The target is the bacterial sulfurtransferase-like selenium metabolism protein YedF.

Target sequence: MKRTLDATGLRCPLPVLETKKALREMHEGQLEVIVDNLTSLQNLEKMAKQLGLSYELQPGSEDRHSIVITVSGEVSEKAEPSAAGSTVVVLSSDQMGAGDPELGRLLMRSFIYALAELEEPPRKVLLYNSGVKLAVEGAETLADLCRLAERGVEILSCGTCLNFFNLADKLGVGSVTNMYEILASQLAAGRIVRP

Starting nanobody, numbered sequentially along the chain: QVQLVESVGGLVQPGDSLRLSCAASGPGAGIYPMAWFRQVPGKEREFVSHINWNRVKVYADSVEGRFTISRDSAKRTVYLQMNTLAPEDTAAYYCAARDDGDYYILSEKDVDSWGQGTLVTVSS

All structures and binding changes here come from computer predictions of each variant's interface, not from measurements.

The first design combined W53M and V58S in the nanobody's CDR2. W53 had rested on the target's A168, L171 and V176, and V58 on its R3 and L5. Predicted binding was weaker, so the starting sequence remained the reference, the best design so far. The variant could not be placed reliably on the target. Both mutations reduced hydrophobic bulk, but their effects could not be separated.

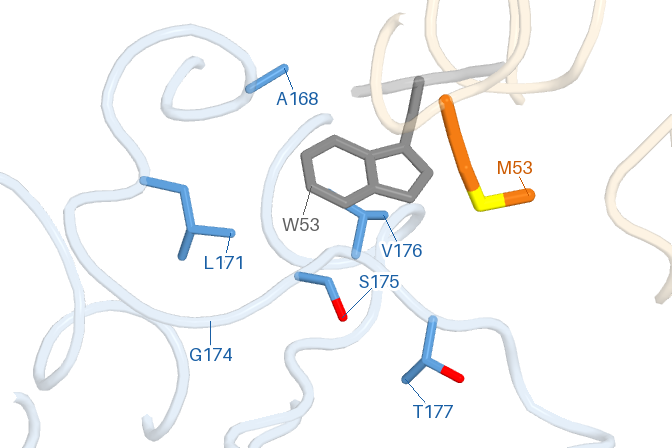
W53M near the target's A168, L171 and V176, with the old side chain in gray, the new one in orange and target residues in blue. The close-ups each come from a single predicted structure, whose polar contacts are dashed; only those that persist from model to model count as bonds in the text.

Y59K changed a CDR2 residue whose backbone hydrogen-bonded to the backbone of the target's T4. The mutation was expected to hurt and was dropped. No dependable bound structure emerged. Lysine can make the same backbone bond, so that contact did not explain the result, though the tyrosine ring may have helped hold this stretch in shape.

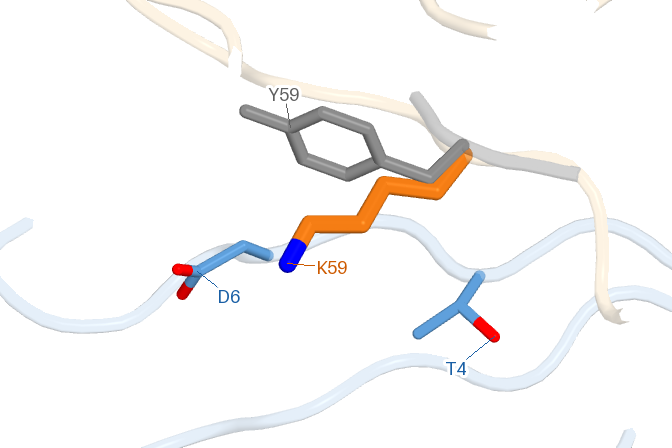
Y59K beside the target's T4 and D6.

In CDR3, Y103R replaced a tyrosine that only grazed the target's R24 and E25. Predicted binding was much stronger, and this design became the reference. The arginine formed a salt bridge with E25, on a target helix. It also sat near the positive R24, but the attraction apparently outweighed that repulsion.

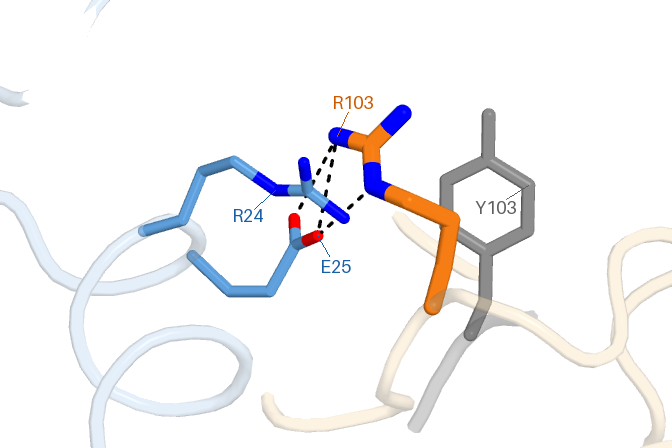
Y103R with the target's R24 and E25.

Next, V58Y put a large aromatic side chain where the binder's valine had nestled against the target's R3 and L5. This design was expected to be a far weaker binder, and valine stayed. Its position on the target was uncertain, but a plausible reading is that the ring was too bulky to fit against the target's strand.

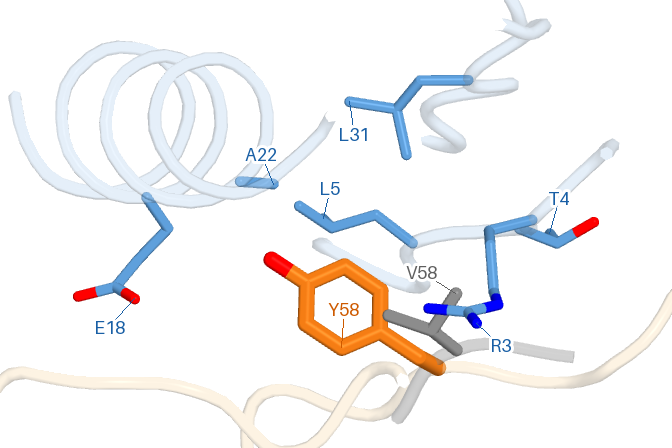
V58Y near the target's R3, T4 and L5.

S107E added a negative charge at a CDR3 position that had no consistent contact with the target. Predicted binding was essentially unchanged, and the mutation was not kept. The glutamate merely brushed the target's R3, E25 and H27, probably too loosely for its charge to matter.

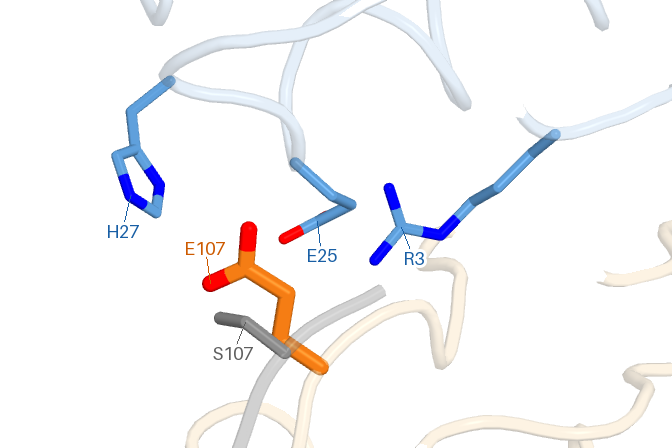
S107E and the target's R3, E25 and H27.

D99G removed the side chain of another CDR3 residue without a steady partner on the target. Predicted binding stayed about the same, so the reference kept its aspartate. The glycine made only glancing contact with the target's N178, suggesting that this position contributed little to the interface.

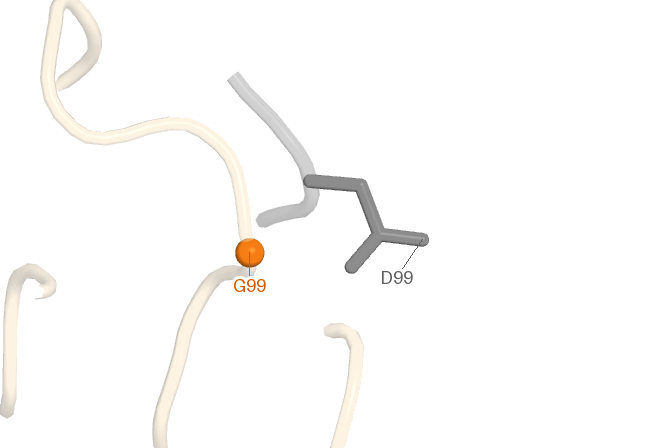
D99G, with no target residue close enough to be drawn.

The next design paired I31L in CDR1 with R103Y in CDR3. I31 had leaned on the target's G159, while R103 held the salt bridge to its E25. Predicted binding was greatly reduced, and both mutations were discarded. The leucine reached the target's T160, N163 and A168 as well as G159, but the tyrosine hardly met E25. Since Y103R alone had produced a large gain, undoing it was the likeliest cause, and the leucine's own effect remained unknown.

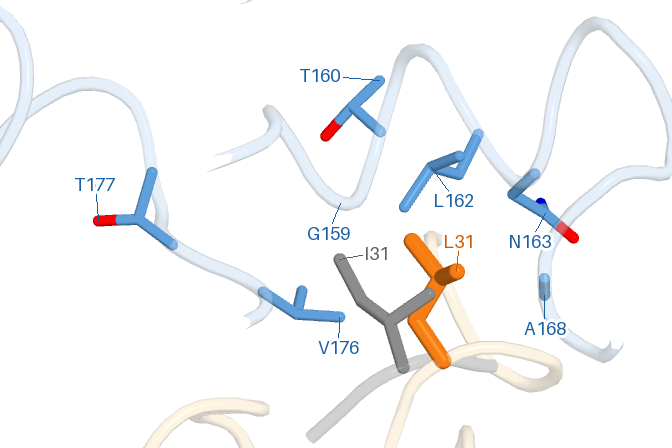
I31L among the target's G159, T160, N163 and A168.

R55G and G101P came together. In the reference, R55 in CDR2 only skimmed the target's D169, and G101 in CDR3 only skimmed its V176. The pair was expected to help, and both mutations entered the reference. G55 had no lasting target contact, while P101 settled against V176. Proline may have supplied a small nonpolar surface and stiffened the loop, but neither mutation was tried alone, so neither could take the credit.

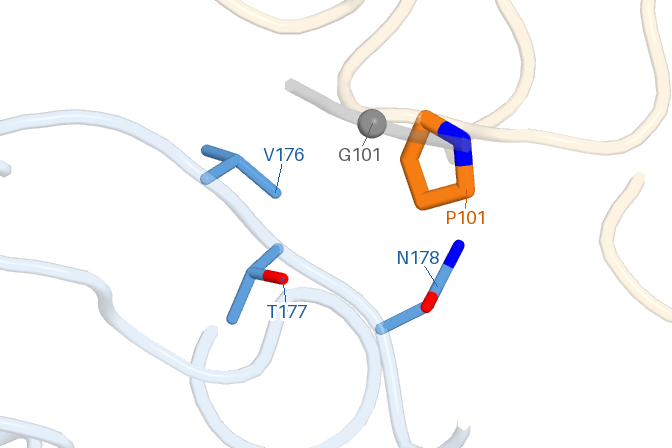
G101P next to the target's V176, T177 and N178.

Y104V altered a CDR3 tyrosine that hydrogen-bonded to the target's E18 and lay against its K21 and A22. Predicted binding was much weaker, and the tyrosine was retained. Valine touched the target's K21 and E25 but offered no bond to E18, and the binder's D102 lost its salt bridge to K21. This helix seemed to suit a long aromatic side chain with a polar tip.

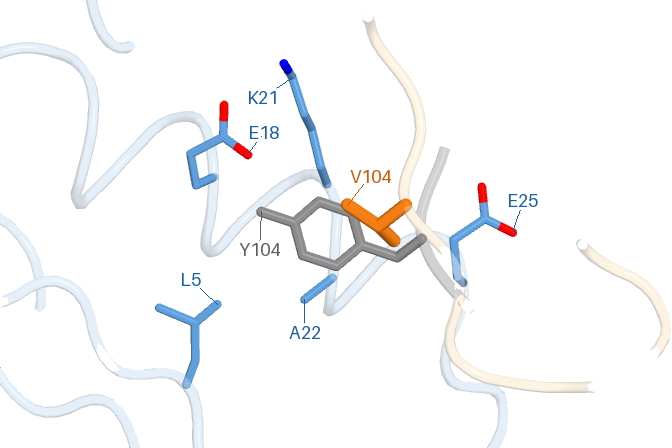
Y104V facing the target's E18, K21, A22 and E25.

Further along CDR3, L106E changed a leucine that sat against the target's A22, E25 and M26 and made a backbone hydrogen bond to its R3. The mutation was expected to hurt and was left behind. Glutamate preserved the backbone bond and the contacts with E25 and M26 but lost A22, and the binder's V56 slipped off the target's L10. A negative charge was probably a poor match for a partly nonpolar patch beside E25.

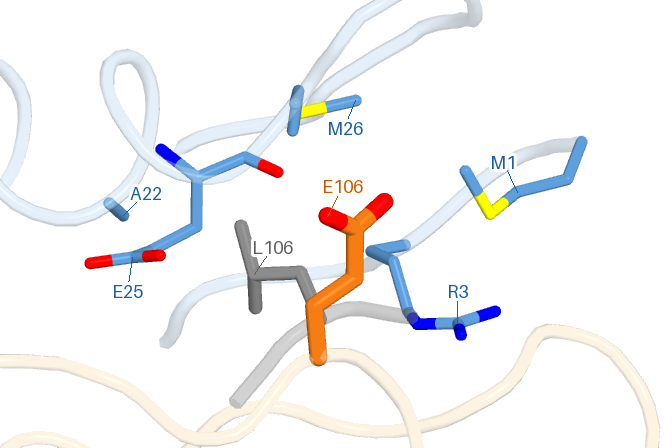
L106E with the target's R3, A22, E25 and M26.

Back in CDR2, N54D swapped an amide that hydrogen-bonded to the target's E18 for an acid of similar size. Predicted binding was reduced, and the reference stood. The hydrogen bond gave way to a close approach between negative charges, which likely repelled each other. The salt bridge from the binder's D102 to the target's K21 also disappeared.

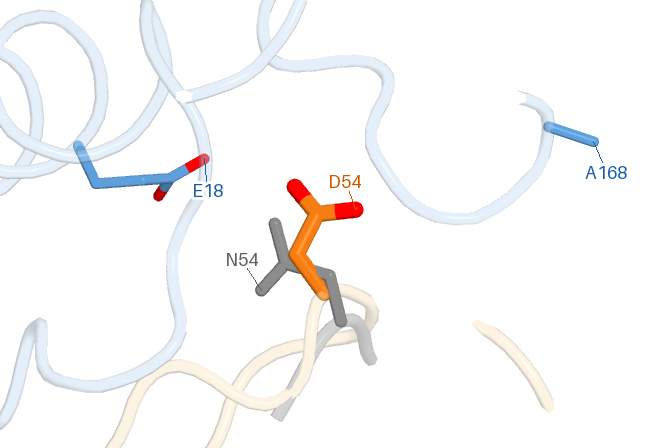
N54D near the target's E18 and A168.

Another CDR2 design combined N52K with V56Y. N52 had hydrogen-bonded to the target's E18, and V56 had rested on its L5, L10 and E18. The result was expected to be a much weaker binder and was set aside. Yet K52 formed a salt bridge with E18, and Y56 added contacts with the target's A7 and L14, including a hydrogen bond to the L14 backbone. The lysine's closeness to the target's positive K21 may have been costly, but the contacts did not readily explain so large a drop.

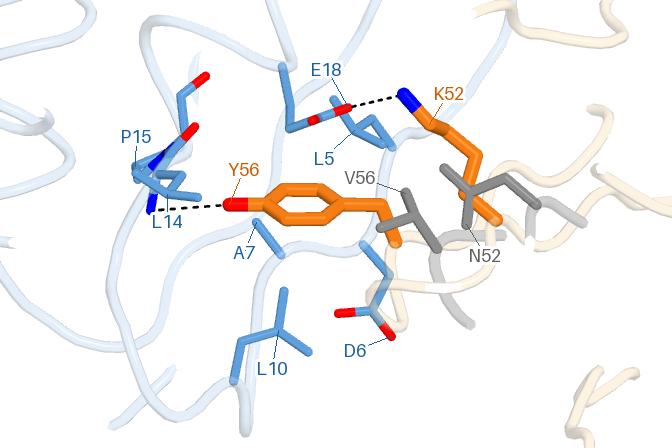
V56Y and N52K among the target's L5, A7, L10, L14 and E18.

I31Y was then paired with L106Q. I31 was by now in only faint contact with the target's G159 and T160, while L106 still covered its A22, E25 and M26. Predicted binding was weaker, and neither mutation was carried forward. Y31 found no steady partner. Q106 kept the backbone bond to the target's R3 but traded the leucine's packing for a hydrogen bond to the A22 backbone. As with L106E, losing a nonpolar side chain may have mattered, though I31Y could have contributed.

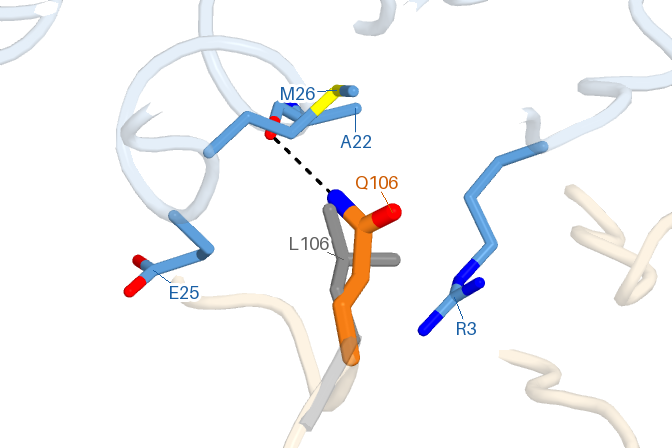
L106Q by the target's R3, A22, E25 and M26, with the old binder laid onto the new pose.

K57S and Y104H changed CDR2 and CDR3 at once. K57 had shared a backbone hydrogen bond with the target's D6, and Y104 had engaged its E18, K21 and A22. Predicted binding was sharply reduced, leaving the reference as it was. There was no trustworthy bound structure to inspect. Serine can make the same backbone bond, and Y104V had already fared badly, so suspicion fell on the histidine, although this design did not isolate it.

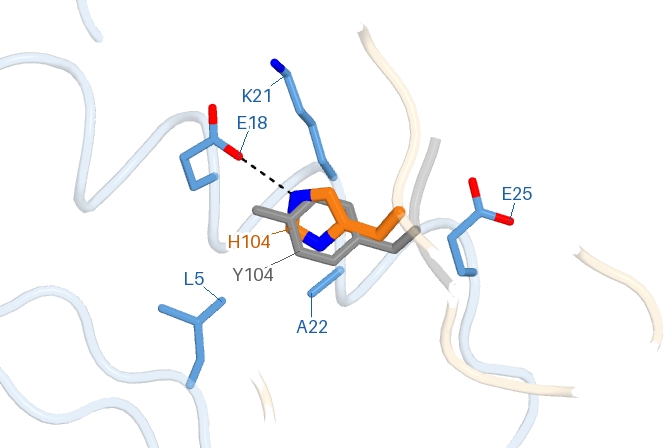
Y104H alongside the target's E18, K21 and A22.

N54R gave the binder a long, positive side chain where asparagine had hydrogen-bonded to the target's E18. Predicted binding improved, and this design became the reference. The arginine made no salt bridge with E18. Instead it lay along the target's L10, L14 and L171 and hydrogen-bonded to the L171 backbone, while the binder's D102 gained a hydrogen bond to the target's S175. The benefit probably came from reach, since arginine's stem can cover leucines while its tip finds a backbone oxygen.

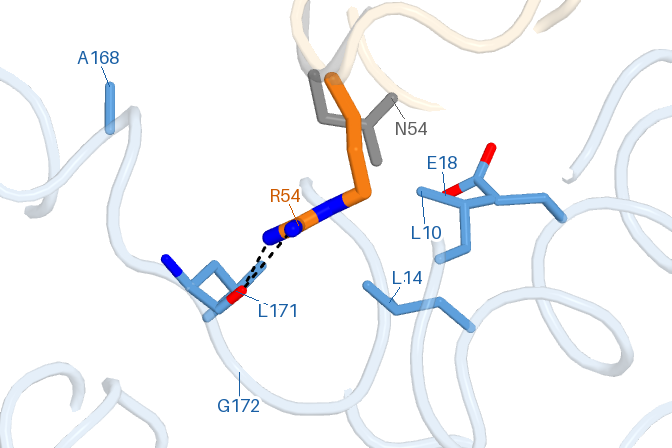
N54R among the target's L10, L14, E18 and L171.

D102E lengthened a CDR3 acid that formed salt bridges with the target's K21 and R24 and a hydrogen bond with its S175. Predicted binding was about the same, and aspartate stayed. Glutamate kept the K21 bridge and gained packing and a backbone hydrogen bond at the target's V176, but it left R24 and S175 and approached the negative E18. The binder's R54 also lost some contacts, so gains and losses appeared to cancel.

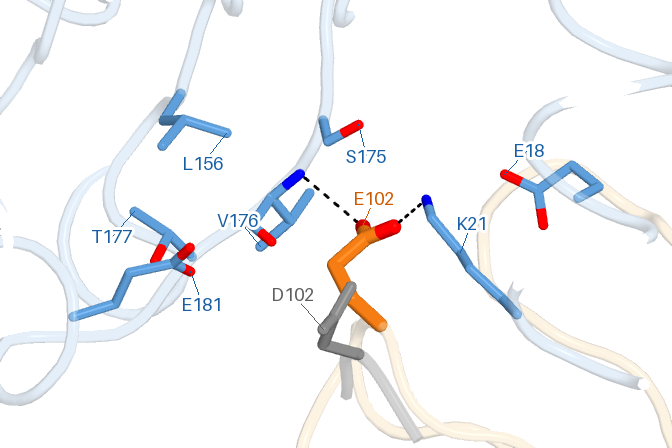
D102E near the target's E18, K21, S175 and V176.

W53E and R54K altered neighbors in CDR2. W53 had covered the target's A168, L171 and V176, and R54 its L10, L14 and L171. Predicted binding was roughly unchanged, and the pair was not adopted. E53 had no stable target contact, K54 touched only L14, and the binder's I31, D61 and P101 lost interactions too. Its Y104 gained contacts with the target's E25, which may have compensated, but the contacts did not fully explain why so much loss was tolerated.

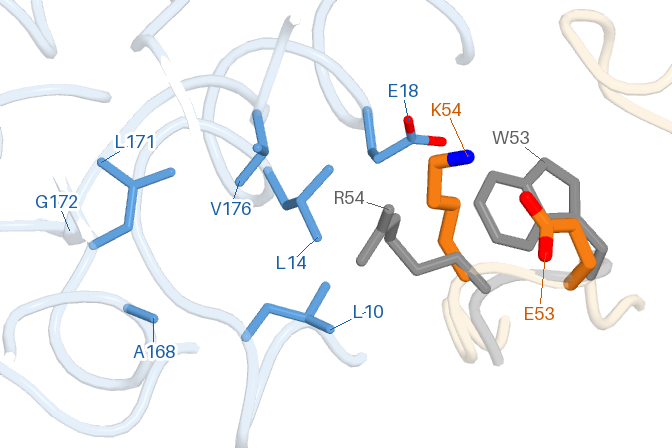
R54K and W53E with the target's L10, L14, A168, L171 and V176.

The best design overall carried N54R, R55G, G101P and Y103R. It was expected to be a far stronger binder than the starting nanobody, and its interface was predicted with confidence.

Final sequence: QVQLVESVGGLVQPGDSLRLSCAASGPGAGIYPMAWFRQVPGKEREFVSHINWRGVKVYADSVEGRFTISRDSAKRTVYLQMNTLAPEDTAAYYCAARDDPDRYILSEKDVDSWGQGTLVTVSS

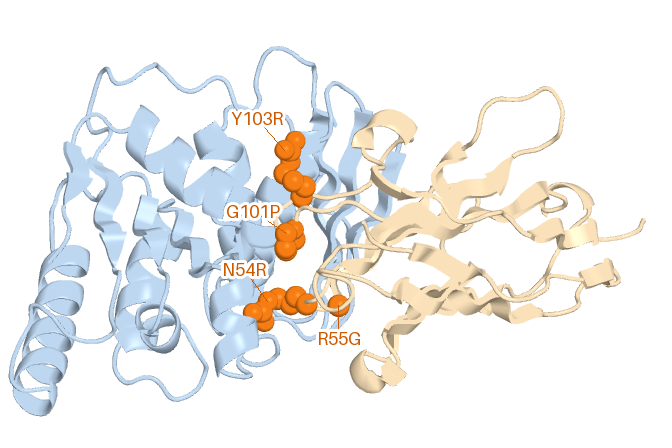
The final complex, with the target in pale blue, the binder in pale orange and the side chains that differ from the start as orange spheres.

Taken together, the predictions favored a binder that held both the target helix around E18 to E25 and the strand from K2 to D6. Against the helix, the binder did best with arginine at 103 to pair with E25, tyrosine at 104 to bond with E18 and cover K21 and A22, and nonpolar leucine at 106. Either acid served at 102, opposite the target's K21. Along the strand, the binder's K57, Y59 and D61 supplied backbone hydrogen bonds, with compact valine preferred at 58 and tyrosine at 59. At binder position 54, the predictions favored an arginine long enough to reach the target's leucine patch, and they favored G55 and P101 as a pair.

The changes to avoid in the binder, by these predictions, were an acid at 54 or 106, near the target's glutamates, a bulky ring at 58, lysine at 59, a smaller residue at 104, and the combination of N52K with V56Y. Binder positions 99 and 107 tolerated the mutations tried, and even W53 was replaceable alongside R54K. Extra contacts alone were no guarantee of stronger predicted binding.